The target is inositol-phosphate phosphatase from Betaproteobacteria bacterium.

Target sequence: MASITSRYIVAQKIARKAGELAHDFFIRRRSLAIEAKGAQNYVTQADRTVEQLIFDELRREFPSDALLGEESASSFTASEDRVWVIDPVDGTHNFLRGARYYCVSIAYVEKGRREIGVVFDPEHDELFHAR

Starting minibinder: MTEEIRISDDLTLTVERRKPRPSSPGSRLRWKAFEFIGRLMLDLLFGPDADPDDPEYRRVVEYFRRKAEEARREEEAAQ

Predicted structure:
């Protein structure tokens, strides 16, 4: 069984990778002529793609841990001892405006205690983490 | 660059930056980014129903408030 330290290290790596992907979406938005009505669909696509990356990585590393995302929160029906809480593109309003303060956030909860928090800000290349 | 802040015996906040970032329009908004990230870290670490008088909570709030103020002063000095 993987340790909290192992989860902490892996969460940092995943947050950076996810943030780089989110940043790529942000850059592409600025270079594309996206109509106002299409902007929300683009943000939704970015959010889902980044979430899927995080989910795939966590499932590969910690196949027994439960995953709770912004889109999948309602799919949990059972109490779990080990749960990841993910927000793949936090600050969607800022993302849509082209503002440079959006980030990826990942939390790990074990037996109801918040054990790990990770936030990566790709615009400033700053990784905030606590355990 | 790595900065570690011991919040309590059981909680350490760490900030890592691999690359220096040049001054840019994004830099002028950095103080807002610290306020935004601070709220996220508080939610991740303590949950939405956290007691604002909890010493650990207060120390995290104070860290991000200080960083936002430092960023604002740096922006003013660059003008």
């Amino acid at each position: 069984m993987a340790s909290i330290t192992s989860r902490y290290i892996v969460a940092q790596k995943i947050a950076r990778k996810a943030g780089e992907l989110a940043h790529d979406f942000f850059i592409r938005r600025r270079s594309l002529a996206i109509e106002a009505k299409g902007a929300q669909n683009y943000v939704t696509q970015a959010d889902r793609t980044v979430e899927q990356l995080i989910f795939d990585e966590l499932r590969r590393e910690f196949p027994s841990d439960a995953l709770l995302g912004e889109e999948s929160a309602s799919s949990f029906t059972a109490s779990e001892d080990r749960v990841w809480v993910i927000d793949p593109v936090d600050g969607t309003h800022n993302f849509l405006r082209g503002a440079r303060y959006y980030c990826v956030s990942i939390a790990y909860v074990e037996k109801g205690r918040r054990e790990i928090g990770v936030v990566f800000d790709p615009e400033h290349d700053e990784l905030f983490h606590a355990r | 660059m790595t900065e570690e802040i011991r919040i309590s015996d059981d909680l350490t906040l760490t900030v890592e930056r691999r690359k220096p970032r040049p001054s840019s329009p994004g830099s002028r908004l950095r103080w807002k980014a610290f306020e935004f990230i601070g709220r996220l870290m508080l939610d991740l670490l303590f949950g939405p129903d956290a007691d604002p008088d909890d010493p650990e909570y207060r120390r995290v709030v104070e860290y991000f408030r200080r960083k936002a103020e430092e960023a604002r002063r740096e922006e003013e000095a660059a003008q």

Every structure here is a computed model and every binding outcome a prediction, not a measurement.

## Mutant 1

The starting binder, our first reference, receives L11->A, E16->D, S24->V and M41->V. L11 lies against target R131, E16 forms a salt bridge with target R16, S24 hydrogen-bonds to target R100, and M41 covers target V119, F128 and H129.

This mutant is predicted to be a weaker binder. The salt bridge and the R100 bond disappear, and A11 and V41 cover less surface, so shortened reach is a plausible cause.

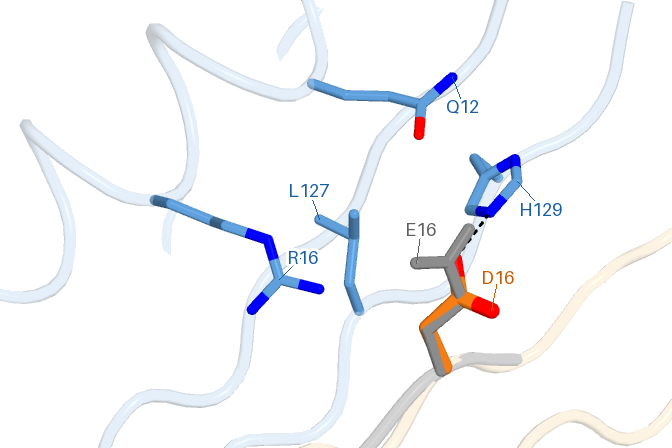
E16->D near target R16, L127 and H129, with the old side chain gray, the new one orange and target residues blue. In every panel, a dashed line is a polar contact in that particular model; a bond that most other predictions lack is treated as absent in the text.

## Mutant 2

The replacements are R17->W, R30->F, F36->R and L45->I. Both arginines pair with target E126, helix residue F36 rests on target D90, G91, Y101 and C103, and L45 touches target A130.

With these in place, predicted binding falls. R36 gains a salt bridge to target D90, but the new aromatics cannot balance the charge of target E126, which probably matters more.

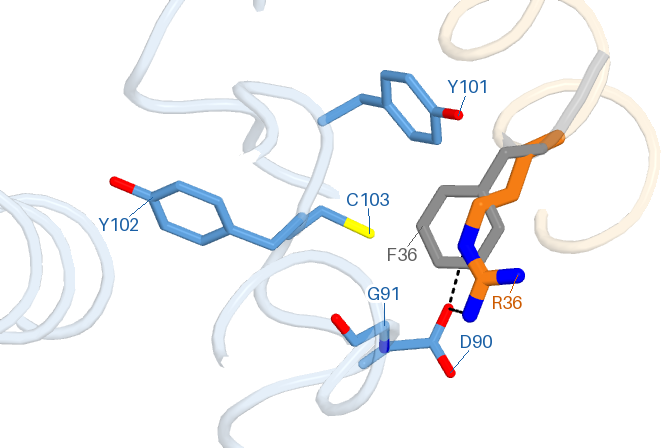
F36->R among target D90, G91, Y101 and C103.

## Mutant 3

Next come L13->D, V15->S, R17->Q and D43->G. On the binder's second strand, L13 grazes target H129 and A130, V15 meets target F128, and R17 pairs with target E126. D43 brushes target R114.

If these are engineered in, the target is expected to find a far looser partner. No reliable binding arrangement emerges. Polar groups at the greasy positions 13 and 15 may destabilize the strand.

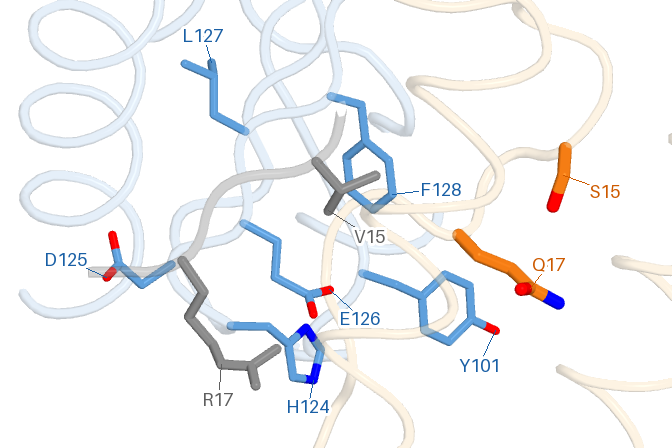
R17->Q and V15->S, laid onto the earlier pose, near target E126 and F128.

## Mutant 4

This mutant carries L13->V, E16->S, R17->K and A33->L. L13 is marginal to the interface, E16 and R17 pair with target R16 and E126, and A33 faces target Y101.

The modelled binder grips the target much worse. S16 keeps its hydrogen bonds and K17 reaches the backbone of target H124, but both salt bridges vanish, a likely part of the cost.

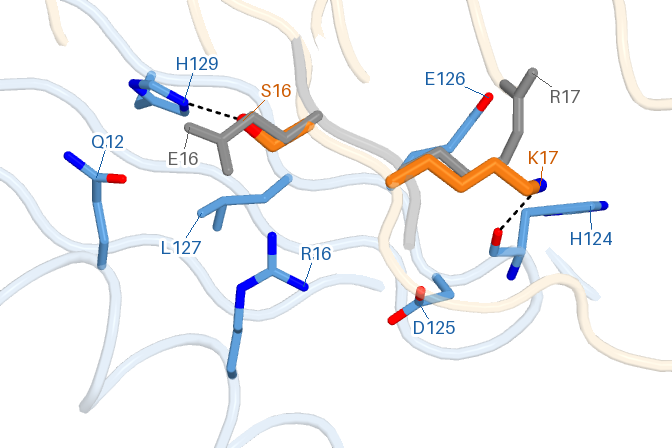
E16->S and R17->K near target R16, H124 and E126.

## Mutant 5

Consider D10->V, R17->E, R18->H and F36->L. D10 skims target R131, R17 pairs with target E126, R18 sits near the like-charged target R16, and F36 covers target D90, G91, Y101 and C103.

As a variant of the reference, this is a weaker binder in the model. H18 eases one repulsion, but E17 creates another with target E126, and L36 touches only target Y102 and C103. Charge reversal is the natural suspect.

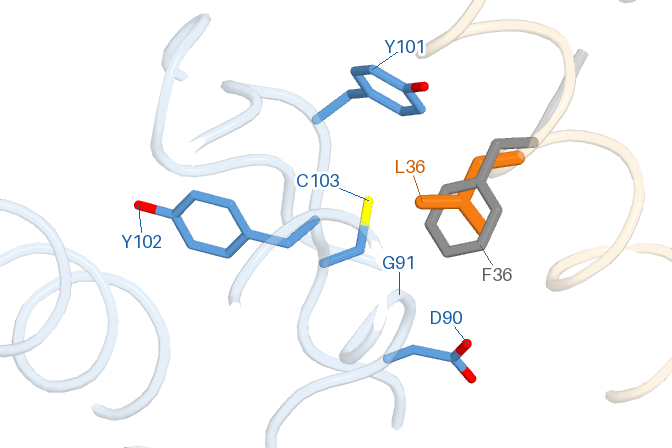
F36->L beside target Y101, Y102 and C103.

## Mutant 6

L13->M alters a strand residue that only grazes target H129 and A130.

With M13 in place, computed binding stays level. Methionine settles against target A130, but exchanging one greasy side chain for another apparently adds little. The reference is unchanged.

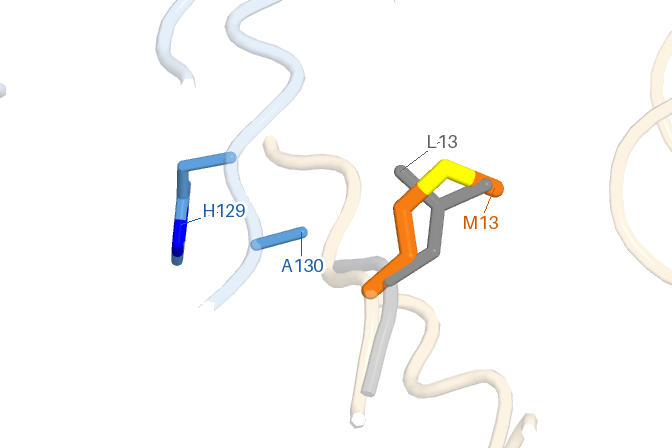
L13->M beside target H129 and A130.

## Mutant 7

F34->Y and F36->R both lie in the first helix. F34 touches target F128, and F36 covers the patch around target D90.

The target is predicted to find this a tighter partner, and it becomes the reference. Y34 keeps the ring contact and adds a hydrogen bond to target E126, while R36 forms a salt bridge with target D90. Each gives an acid a polar partner, though we cannot divide the credit. Unlike mutant 2, this design retains R17 and R30.

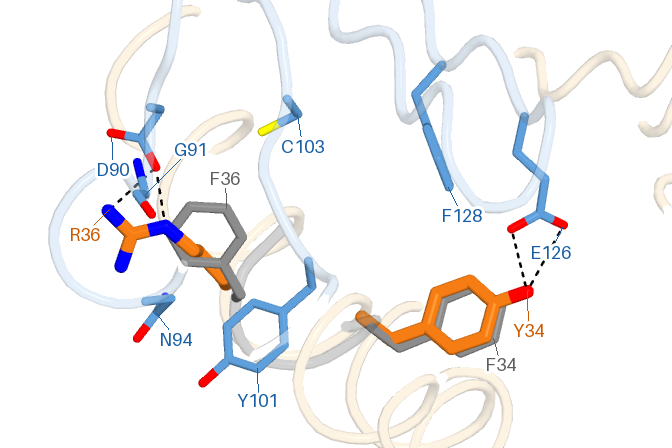
F34->Y and F36->R with target D90, E126 and F128.

## Mutant 8

L45->K changes a helix residue resting on target A130.

With K45, the binder is expected to grip worse. Lysine bonds to the backbone of target R114 and E115, while binder T12 loses its backbone bond to target R131. A positive charge between target arginines probably suits this spot less than leucine does.

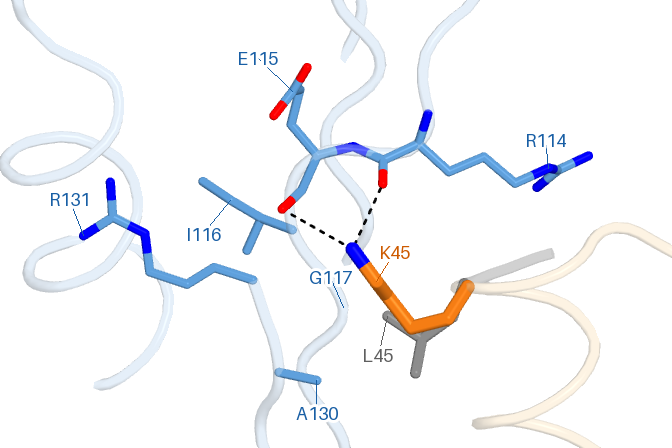
L45->K among target R114, E115, A130 and R131.

## Mutant 9

Here we have D10->N, T12->S, R36->W and R39->M. D10 skims target R131, T12 bonds to its backbone, R36 pairs with target D90, and R39 has no lasting contact.

The result is a weaker predicted binder. W36 lies over target D90, G91 and Y101 without a salt bridge. That is the clearest change, although the other replacements may contribute.

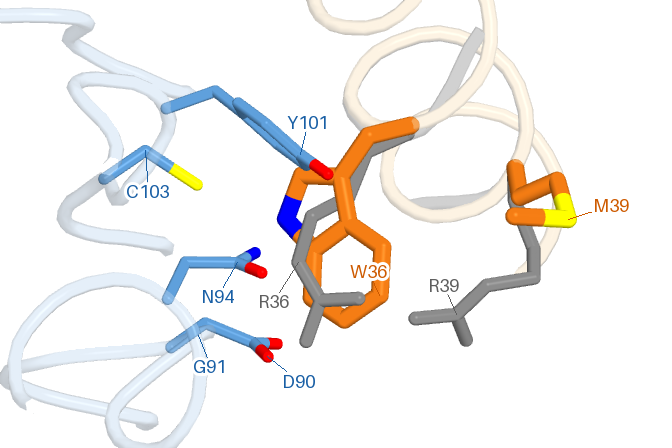
R36->W and R39->M near target D90, G91 and Y101.

## Mutant 10

The set is E16->Q, K32->M, L45->I and F64->L. The old residues contact target R16, Y101, A130 and F128, respectively.

With these in place, modelled binding falls. Q16 keeps its hydrogen bonds but loses the salt bridge, and binder R17 loses its own. M32 and L64 draw away from the target's rings. Several losses may be adding up.

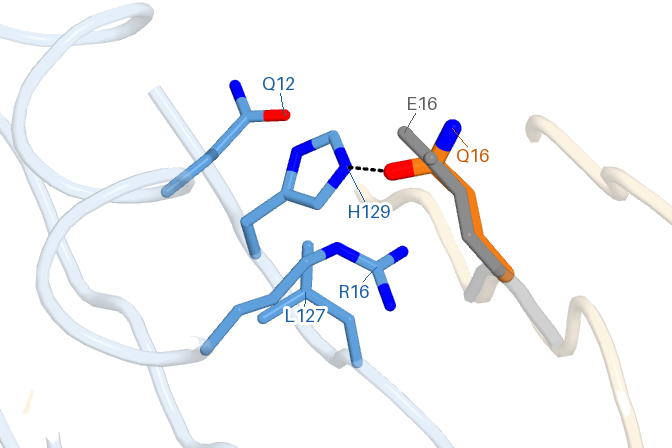
E16->Q near target R16, L127 and H129.

## Mutant 11

L13->H and M41->V alter a strand residue grazing target H129 and A130 and a helix residue touching target V119.

The target should, by prediction, find this a far looser partner. V41 still reaches target V119, but H13 now meets target E126 and F128, and binder T12 and E16 lose hydrogen bonds. This suggests a disturbed strand pairing.

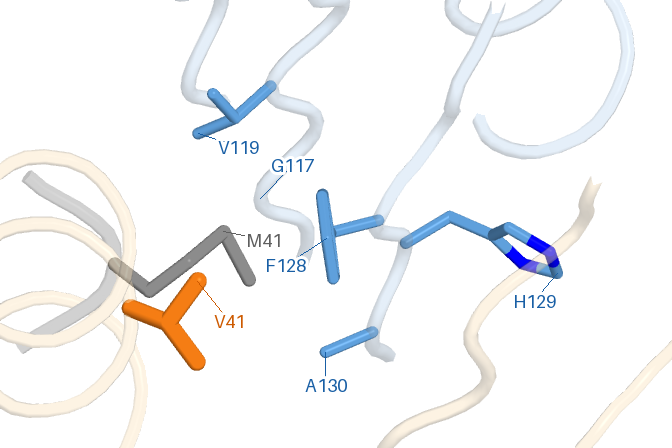
M41->V near target V119 and F128.

## Mutant 12

R36->H and G47->Y replace the partner of target D90 and a loop glycine that brushes target R114.

In the model, this binder grips worse. H36 holds target D90 by a hydrogen bond in place of the salt bridge, and Y47 leans on target R114. Either the lost charge or bulk in the loop could be responsible.

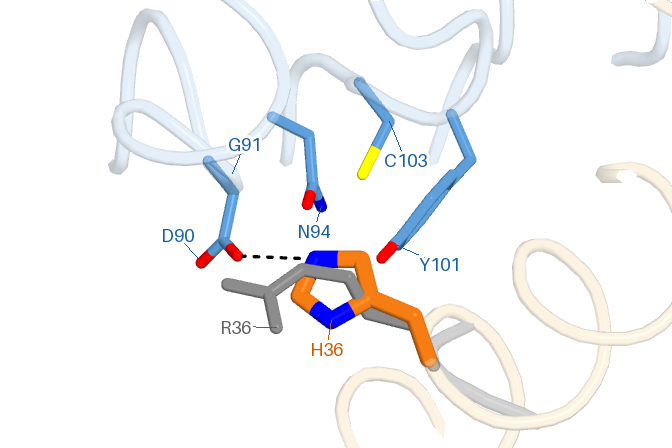
R36->H beside target D90.

## Mutant 13

R36->H returns, now with G26->Q. R36 pairs with target D90, and loop residue G26 skims target R100 and H124.

This is predicted to be about as effective a binder as the reference, which we keep. H36 again bonds to target D90, and Q26 makes only glancing contact. Histidine thus seems tolerable, pointing toward Y47 as the problem in mutant 12.

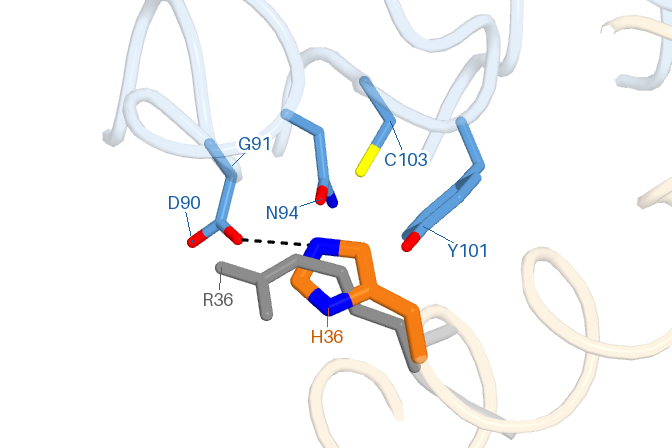
R36->H with target D90, G91 and Y101.

## Mutant 14

L44->N changes a helix residue lying against target A107 and G117.

With N44 in place, predicted binding rises, giving a new reference. Asparagine keeps those contacts and hydrogen-bonds to target S105, while binder L40 and M41 gain contacts nearby. A compact polar side chain probably satisfies the serine and lets the helix settle. The backbone bond from binder T12 to target R131 is lost, so it appears dispensable.

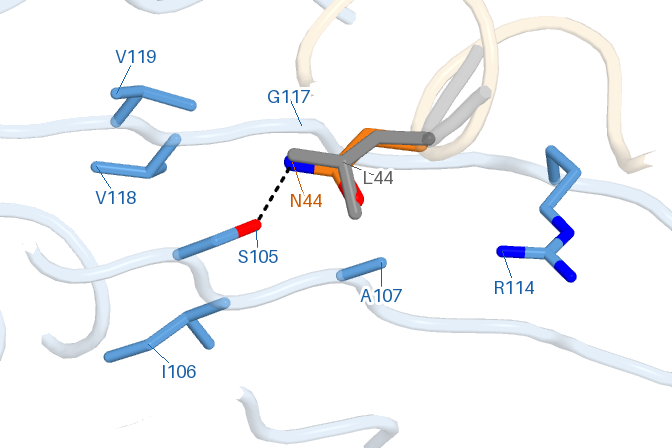
L44->N among target S105, A107 and G117.

## Mutant 15

T14->V alters a strand residue that touches target H129 and bonds to its backbone.

The target is expected to find an essentially unchanged partner, and the reference stays. The similarly shaped valine preserves both interactions, so the threonine hydroxyl seems unimportant.

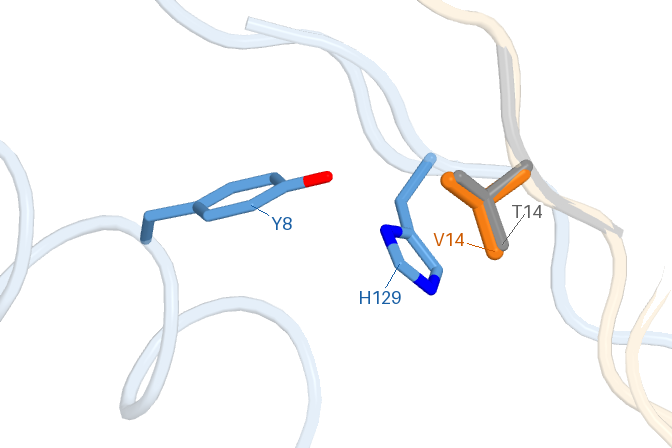
T14->V near target Y8 and H129.

## Mutant 16

Now take L13->S, E16->S, R21->M and A33->Y. L13 grazes target H129, E16 pairs with target R16, R21 pairs with target E20 and bonds to target P122, and A33 faces target Y101.

This binder grips worse in the prediction, and its pose shifts. Y33 gains contacts with target Y102 and D121, but S13, S16 and M21 largely disengage. Lost charged anchors and added bulk may together displace the binder.

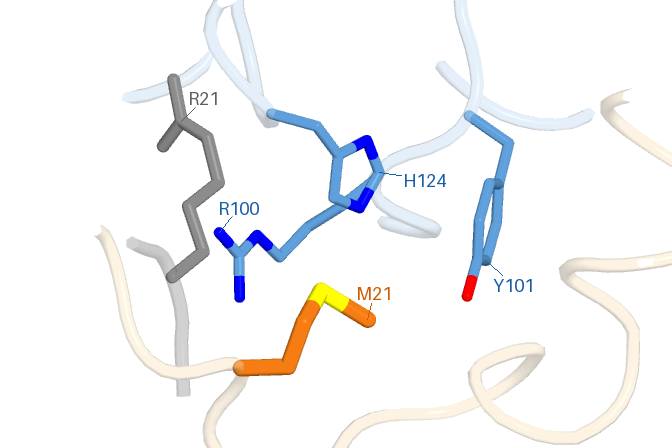
R21->M, with the old binder laid onto the new pose, near target R100, Y101 and H124.

## Mutant 17

The replacements are L11->I, V15->D, R17->Q and L45->D. The old residues contact target R131, F128, E126 and A130, respectively.

This variant is a far weaker predicted binder, with no dependable pose. Burying acids at the greasy positions 15 and 45 is probably costly, as is losing the charge of R17.

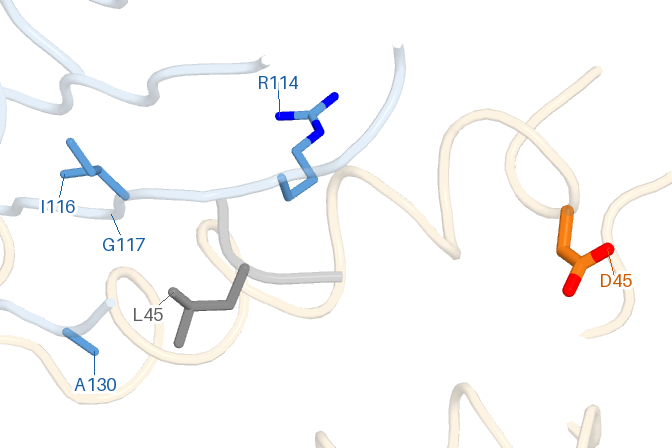
L45->D, laid onto the earlier pose, near target R114 and A130.

## Mutant 18

This mutant combines D10->N, R30->K, F46->S and G47->A. D10 skims target R131, R30 touches target H124 and pairs with target E126, and F46 and G47 brush target R114.

Computed binding falls sharply. Yet K30 keeps the salt bridge, and S46 gains a backbone bond to target R114. The contacts do not explain the drop.

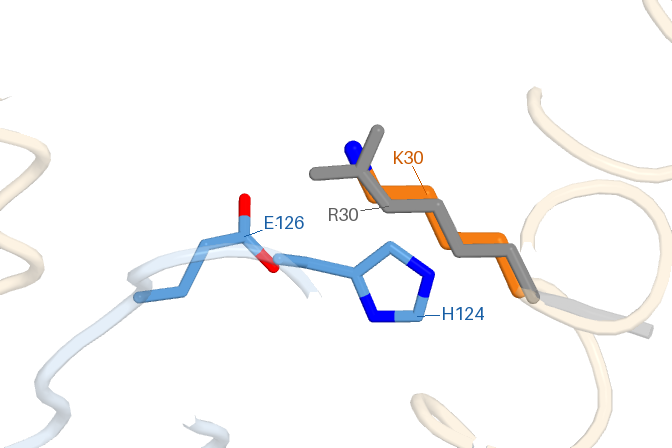
R30->K beside target H124 and E126.

## Mutant 19

Consider R18->G, S27->D, L29->Y and I37->A. R18 sits near the like-charged target R16, S27 has no lasting contact, L29 touches target Y101, and I37 covers target V119, D121 and F128.

The target is predicted to find this a tighter partner, and it becomes the reference. G18 removes the repulsion while bonding to the backbone of target D125. D27 pairs with target R100, Y29 spreads across target A99, R100 and Y101, and A37 touches only target F128. Better charge matching plausibly helps, but no replacement is isolated.

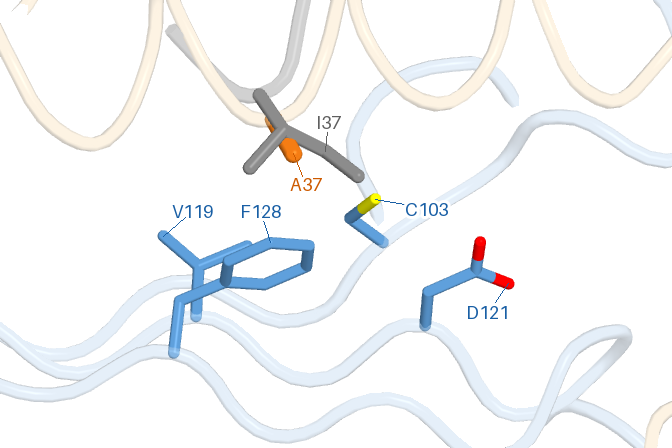
I37->A near target V119, D121 and F128.

## What the predictions favor

Mutant 19 is the best design overall, with a confidently modelled interface and far better predicted binding than the start. It carries R18->G, S27->D, L29->Y, F34->Y, F36->R, I37->A and L44->N.

Final sequence: MTEEIRISDDLTLTVERGKPRPSSPGDRYRWKAYERAGRLMLDNLFGPDADPDDPEYRRVVEYFRRKAEEARREEEAAQ

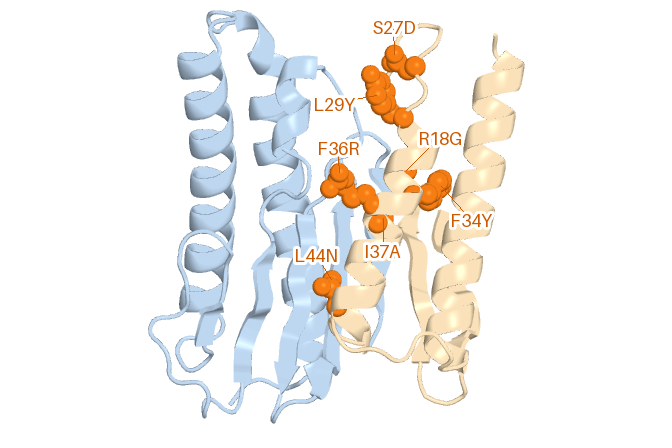
The final complex, with the target pale blue, the binder pale orange and side chains that differ from the start as orange spheres.

The predictions favor a binder whose positions 14, 16 and 18 pair backbones with target H129, L127 and D125. Position 14 accepts threonine or valine. Greasy side chains at binder 15, 40, 41, 45 and 64 cover the surface around target V119, F128 and A130, with A33 and Y29 against target Y101.

Around this core, they favor matched polar groups: binder E16 for target R16, binder R17, R30 and Y34 for target E126, binder R21 for target E20, and binder D27 for target R100. Target D90 suits arginine, or perhaps histidine, at binder 36. The clearest single gain is asparagine at binder 44, facing target S105.

The models discourage charge at binder 45. With less certainty, since the replacements came in groups, they also discourage polar residues at 13 and 15, shortening M41, replacing G47, and giving up the salt bridges of E16 and R17.